The target was a GNAT family acetyltransferase from the Terrabacteria group: MLIREIEERDNQQVEHLIRTCLIEFGANKPGTAWTDPHLGDFYHLYQNAGSKYWVVEQDSTVVAGCGIGPIDGYPLICELQKMYAFQETRGTGISSELLHVVLNYAKDHYEQCYLETLSNMTAANKFYAKNGFIVLDKPLNGSEHYACDTWYLKTL

The starting nanobody, numbered sequentially along its chain, was: EVQLVESGGGLVQPGGSLRLSCAASGFTRFPYSIIGWVRRAPGKGEELVAYINPYEGITDYADSVKGRFTISADISKNTAYLQMNSLRVEDTAVYYCAKEDDGFYDEFDHWGQGTLVTVSS

Computed backbone of the complex, before any changes:
């Protein structure tokens, strides 16, 4: 498996990855990434300053991805975004390796990394906790993401 | 193929100490794997005693061993350790080293053969 920055040719496979994962989690609904207007164009979405997205490629197939972006009002805190992986990546350690590639890049530009998730996504919550993310009592901003109810912060 | 080999078990008196080792081979992502120690005592189920994320250095322990046991890892040797101090008779068990992938699940996918720890007068 190869971890690399997203390329424009990856756009359709990244959208497929995300939609497949959202269906698996029962999150193919409003208030999640399912209705994001740029889901099929992550290459361009992540060209903005302070943003970057990585993919995991196996046999010319995108099998996982993760990115970061800025948070308005918090210039030294990035948001971990769009962390998705196919079931076939499980048992390999690749999701943890991908996370560390992303966070090592983020460390050069930010002091902390923030994320939002759902309390019922048990596997994701365990993954973040075992990778040094600490649960917060409330979101950093008054959240527009009313479906998310769990928030984490990691010092880089 | 993935292999986990435990060593360091034995007979020890209450209040004594032992150090268990778990040598891992056959996988390329040791620093990113969760390495745990699981024990099985006669007439009891499995107990996750401790785990470590070797890359992050994040550790956690069962309440029954907090303050007495310490898990650590040496990434350069692909080896995890369990330092067991202030041992009690109830710590008597077969201790297994185990690995899980990225920590998404509390389901270990590879196990060692186990090493017997007997705490007895």
């Amino acid at each position: 498996m190869l971890i690399r920055e997203i390329e424009e040719r990856d756009n359709q496979q990244v959208e497929h990855l995300i939609r497949t994962c959202l269906i698996e989690f029962g999150a193919n609904k409003p208030g999640t990434a399912w209705t994001d207007p740029h889901l099929g164009d992550f290459y361009h979405l992540y060209q903005n300053a302070g943003s970057k997205y990585w993919v995991v490629e196996q046999d010319s197939t995108v099998v996982a991805g993760c990115g970061i972006g800025p948070i308005d009002g918090y210039p030294l805190i990035c948001e971990l975004q769009k962390m998705y992986a196919f079931q076939e990546t499980r048992g390999t350690g690749i999701s943890s390796e991908l996370l560390h590639v992303v966070l090592n890049y983020a460390k050069d530009h930010y002091e902390q990394c923030y994320l939002e998730t759902l309390s019922n996504m048990t596997a994701a919550n365990k993954f973040y906790a075992k990778n040094g993310f600490i649960v917060l009592d409330k979101p950093l901003n008054g959240s527009e993401h009313y479906a998310c109810d769990t928030w984490y912060l990691k010092t880089l | 193929e993935v292999q986990l080999v435990e060593s360091g078990g034995g007979l020890v008196q209450p209040g004594g100490s032992l150090r268990l080792s778990c040598a891992a081979s056959g996988f390329t992502r040791f620093p990113y794997s969760i390495i745990g120690w699981v024990r099985r005592a006669p007439g009891k189920g499995e107990e996750l005693v401790a785990y470590i994320n070797p890359y992050e250095g994040i550790t956690d322990y069962a309440d029954s061993v907090k303050g007495r046991f310490t898990i650590s890892a040496d990434i350069s040797k692909n080896t995890a350790y369990l330092q067991m101090n202030s041992l009690r008779v109830e710590d008597t068990a077969v201790y297994y080293c185990a690995k899980e992938d990225d920590g998404f699940y509390d389901e270990f996918d590879h196990w060692g053969q186990g090493t017997l720890v007997t705490v007895s007068s």

All structures were computed, so every effect on binding is a prediction rather than a measurement.

## Trial 1: R29L, I58L, D102T

With R29L, I58L and D102T, predicted affinity decreased sharply from the starting design. Binder R29 had formed a salt bridge with target E97 and a hydrogen bond to the T92 backbone, both impossible for leucine. Binder D102 had hydrogen-bonded to the target's S96 backbone, while I58 only grazed the surface. The variant had no reliable bound position, plausibly because polar contacts were lost.

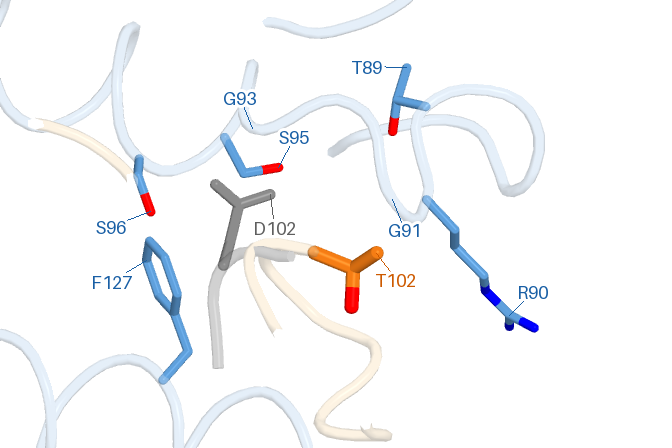
D102T near target G93, S96 and F127, with the old side chain gray, the new one orange and target residues blue. Here and below, any dashes link polar atoms that lie close in one sampled model; the discussion ignores those that don't recur across predictions.

## Trial 2: Y32F, D101I, Y105V

The variant carrying Y32F, D101I and Y105V greatly underperformed in silico and could not be placed with confidence. Binder Y32 had rested on the target's helical S96, E97 and H100, while D101 and Y105 had met target loop residues G91 and R90. A hydroxyl, a charge and an aromatic ring disappeared together, so blame could not be assigned.

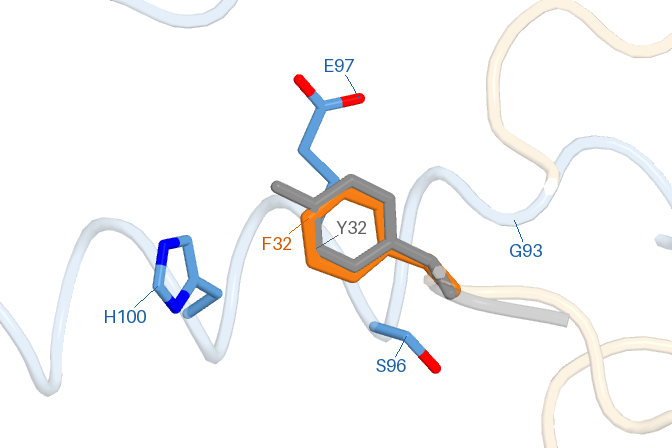
Y32F beside target S96, E97 and H100.

## Trial 3: Y32N

Y32N alone made the modelled interaction much weaker, leaving no dependable pose. Small, polar asparagine probably could not cover the stretch of target helix where the tyrosine ring had lain.

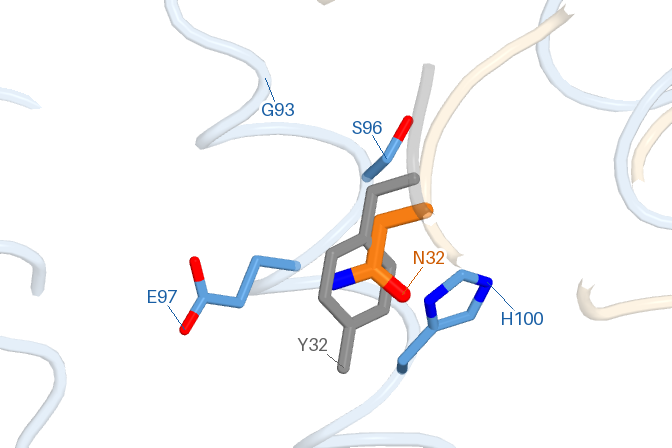
Y32N with target S96, E97 and H100.

## Trial 4: Y32R

The predicted effect of Y32R was strongly negative. Arginine might seem a natural partner for target E97, yet no convincing complex emerged. Length and positive charge apparently could not replace an aromatic ring here.

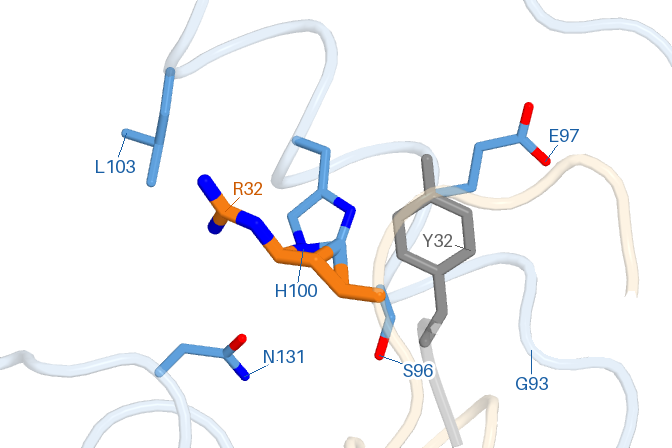
Y32R among target E97, H100, L103 and N131.

## Trial 5: Y32K, Y51I, Y105I

Together, Y32K, Y51I and Y105I were predicted to diminish binding severely. The binder gave up rings that had lain against target H100, K130 and R90, respectively, and its placement became uncertain. Given the single swaps at position 32, lysine may have been enough to cause this.

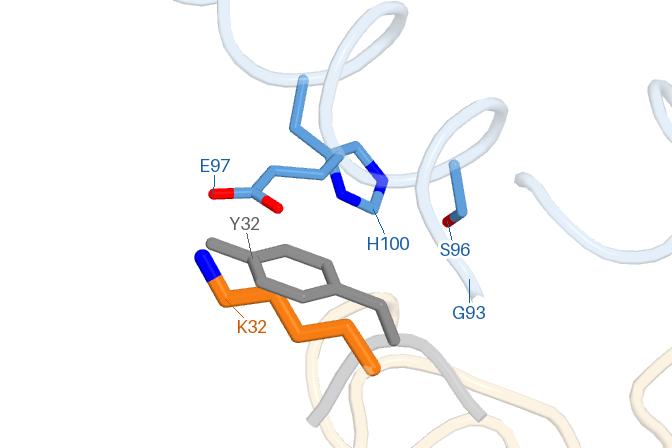
Y32K, laid onto the earlier design's pose, by target S96, E97 and H100.

## Trial 6: E56N

Predicted affinity decreased steeply with E56N. In the binder's CDR2, E56 had made a salt bridge to target K154, hydrogen-bonded to H100 and touched N131. Shorter, neutral asparagine yielded no trustworthy pose, suggesting that charge, reach or both mattered.

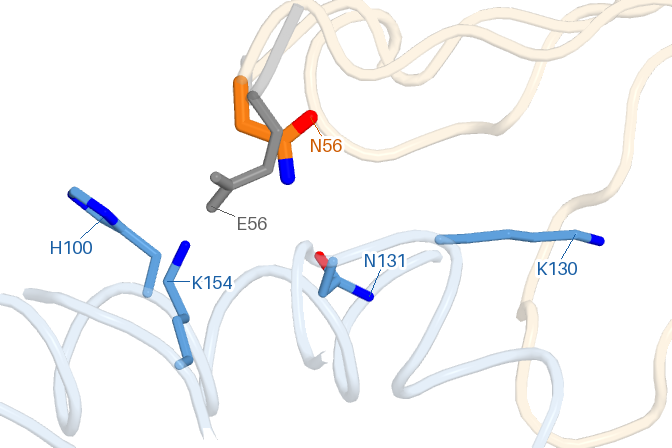
E56N near target H100, N131 and K154.

## Trial 7: R29S, Y32F, Y105F

Combining R29S, Y32F and Y105F made the modelled interaction far weaker, and the starting design remained the running best. The binding geometry was unresolved. Both phenylalanines preserved rings, whereas serine could not reproduce binder R29's salt bridge to target E97. That made R29S a reasonable but unproven suspect.

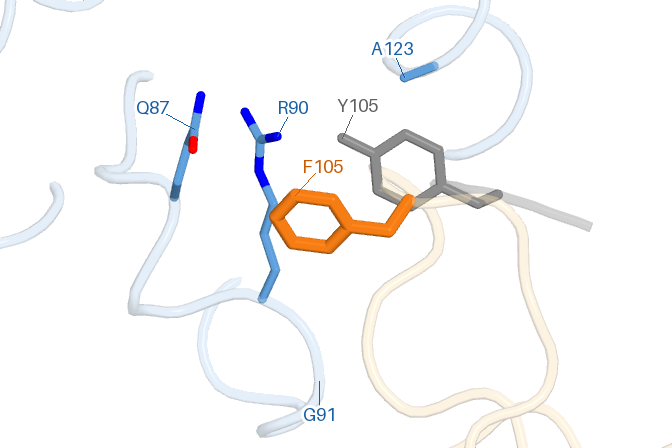
Y105F, laid onto the earlier design's pose, near target R90 and G91.

## Trial 8: Y32F, Y51W, G103M

Combining Y32F, Y51W and G103M increased predicted affinity, and all three swaps entered the running best. Binder F32 kept the same helix contacts without a hydroxyl, and W51 still leaned on target K130.

The larger change came in CDR3. Where glycine had only brushed the target, methionine reached its M83, F127 and Y128, and the backbone hydrogen-bonded to that of target A124. Binder D102 also gained a salt bridge to target R90, and binder F104 met target A85. Filling a hydrophobic patch plausibly helped, although no swap was tested alone.

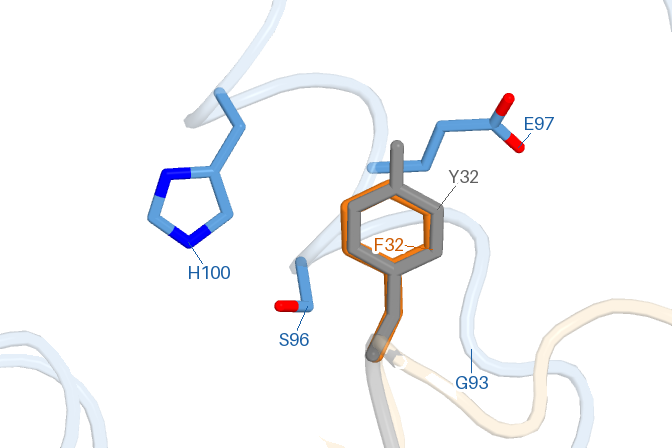
Y32F against target G93, S96, E97 and H100.

## Trial 9: E56D, D102S, F104L

With E56D, D102S and F104L, the design underperformed the new running best in silico by a wide margin and lacked a credible pose. Aspartate shortened the reach toward target K154, and serine removed the charge paired with target R90. Leucine replaced a ring nestled among target F25, Y84, A85 and M121. Any of these could have contributed.

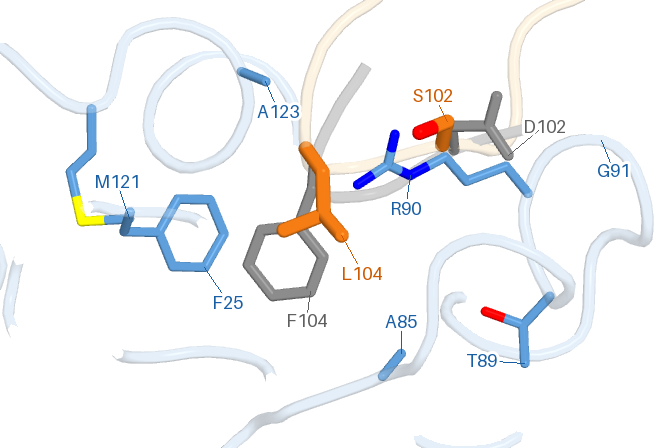
F104L and D102S with target F25, A85, R90 and M121.

## Trial 10: S33H

S33H was predicted to boost binding and was carried forward. Serine at this CDR1 position had made no consistent contact, but histidine lay against target T92 and G93, and binder F32 now touched G93 too. Glycine leaves its backbone accessible, so the added ring probably filled unused space against this target loop.

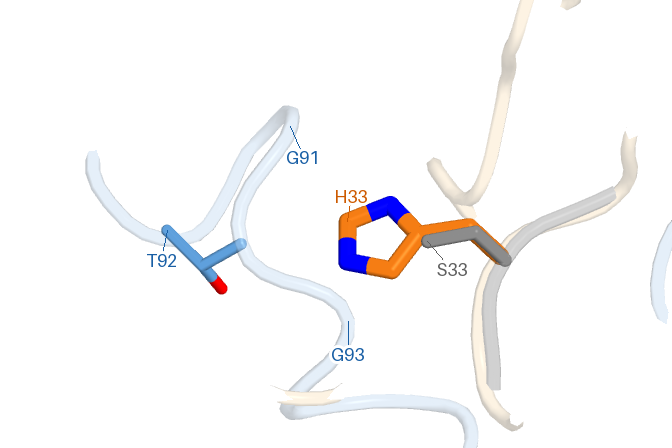
S33H beside target G91, T92 and G93.

## Trial 11: F32Y, H33S, M103G

The reversions F32Y, H33S and M103G had a negative predicted effect and were not kept. Tyrosine matched phenylalanine's contacts, but serine let go of the target loop, and binder D101 lost hydrogen bonds to the target's T92 and G93 backbone. Glycine surrendered methionine's hydrophobic contacts. Gains that included a backbone hydrogen bond to target F127 and a salt bridge from binder D106 to target K130 apparently did not compensate.

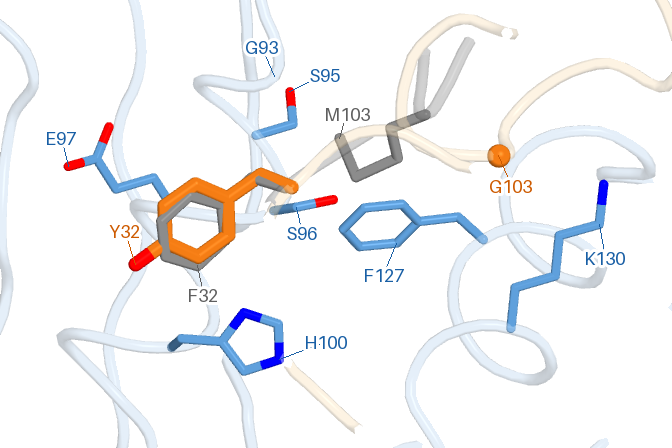
F32Y and M103G with target S96, H100, F127 and K130.

## Trial 12: H33L, E56L, M103G

The modelled interaction became far weaker with H33L, E56L and M103G, and no clear binding mode remained. The previous variant had held a pose despite losing H33 and M103, so suspicion fell on the leucines. E56L in particular removed the partner of target K154, as E56N had.

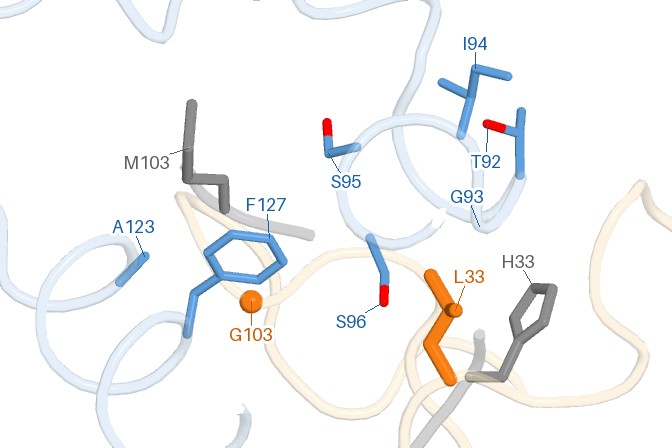
M103G and H33L, laid onto the earlier design's pose, near target T92, G93 and F127.

## Trial 13: N53V

N53V caused a large decrease in predicted affinity. The binder's amide had hydrogen-bonded to target N131 and the K130 backbone. Valine is similar in size, but its side chain can form neither bond, which probably explains why the nanobody could not be reliably positioned.

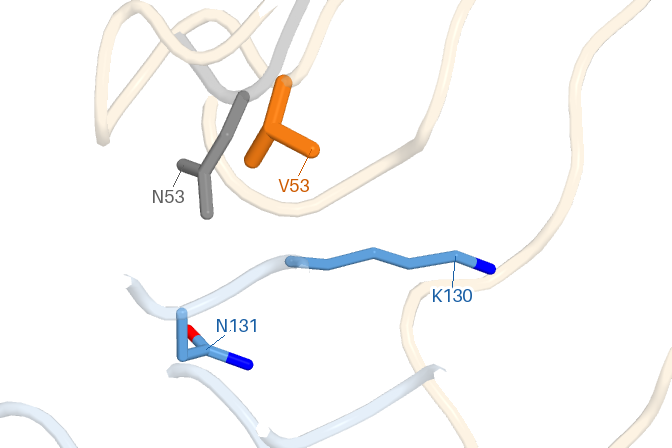
N53V next to target K130 and N131.

## Trial 14: F104I

F104I was predicted to diminish binding greatly. Phenylalanine had fitted against target F25, Y84 and A85, whereas isoleucine sat on A123 and F127. Other CDR3 contacts shifted too: binder D102, M103 and Y105 found new partners, but D101 lost its hydrogen bonds to target T92 and G93. Hydrophobicity alone seemed insufficient, and the flat ring may have anchored the whole loop.

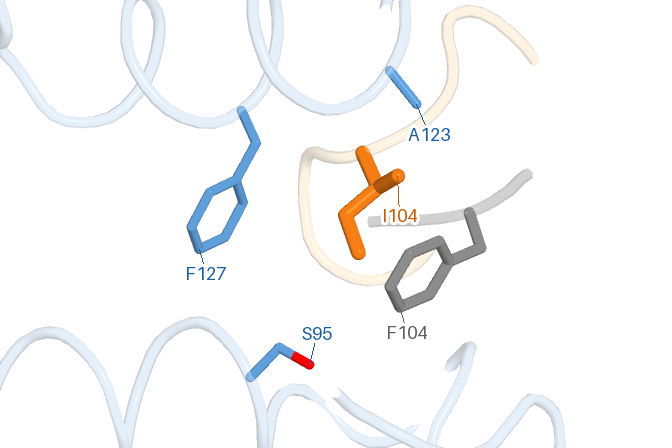
F104I, with the old binder laid onto the new pose, near target S95, A123 and F127.

## Trial 15: R29M, W51Q, D106Y

For R29M, W51Q and D106Y, the predicted effect was heavily negative, with no well-defined complex. The swaps removed the charges that had paired with target E97 and K126, along with the ring against target K130. Their separate costs remained unknown.

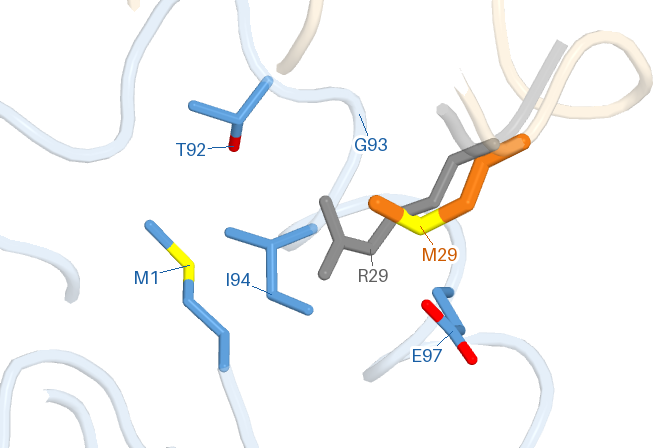
R29M near target T92, I94 and E97.

## Trial 16: Y105K

Y105K left predicted affinity essentially unchanged, and the running best kept its tyrosine. Lysine still lay along target R90, despite bringing like charges together, and binder M103 gained contact with target S95. The ring thus seemed dispensable, though the contacts did not show why the charge was tolerated.

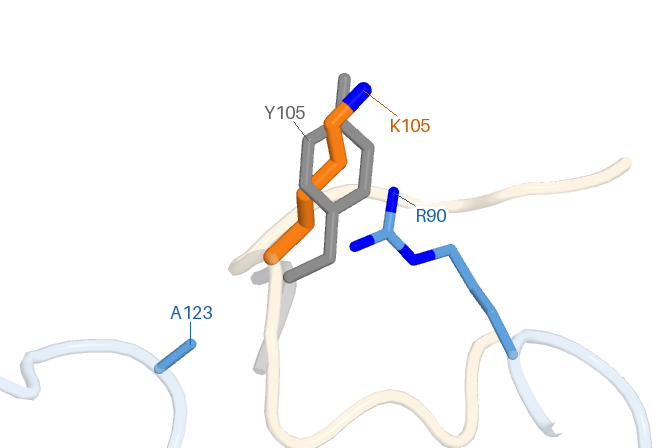
Y105K beside target R90 and A123.

## The final design

The overall best carried Y32F, S33H, Y51W and G103M, and far outperformed the starting design in silico with a confidently modelled interface.

Its sequence was: EVQLVESGGGLVQPGGSLRLSCAASGFTRFPFHIIGWVRRAPGKGEELVAWINPYEGITDYADSVKGRFTISADISKNTAYLQMNSLRVEDTAVYYCAKEDDMFYDEFDHWGQGTLVTVSS

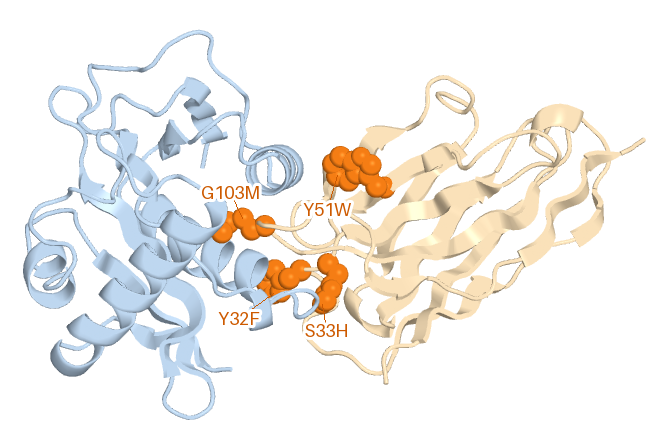
The final complex, with the target pale blue, the binder pale orange and side chains that differ from the start as orange spheres.

## What this target wants

In CDR1, the predictions favored an aromatic ring at position 32 against the target's S96, E97 and H100, and histidine at 33 against its T92 and G93. In CDR3, they favored phenylalanine at 104 by target F25, Y84 and A85, and probably methionine at 103 by target M83 and F127. CDR2 called for polar partners: an amide at 53 for target K130 and N131, and glutamate at 56 for target H100 and K154.

Binder R29, D102 and D106 supplied salt bridges to target E97, R90 and K126, and a ring at binder position 51 covered target K130. These looked worth keeping, although they were changed only in combinations. Position 105 accepted either tyrosine or lysine.

The predictions argued against small polar or positively charged residues at 32, valine at 53, loss of glutamate at 56 and branched aliphatic residues at 104. Overall, they favored enlarging small residues that made little contact while preserving the polar network around them.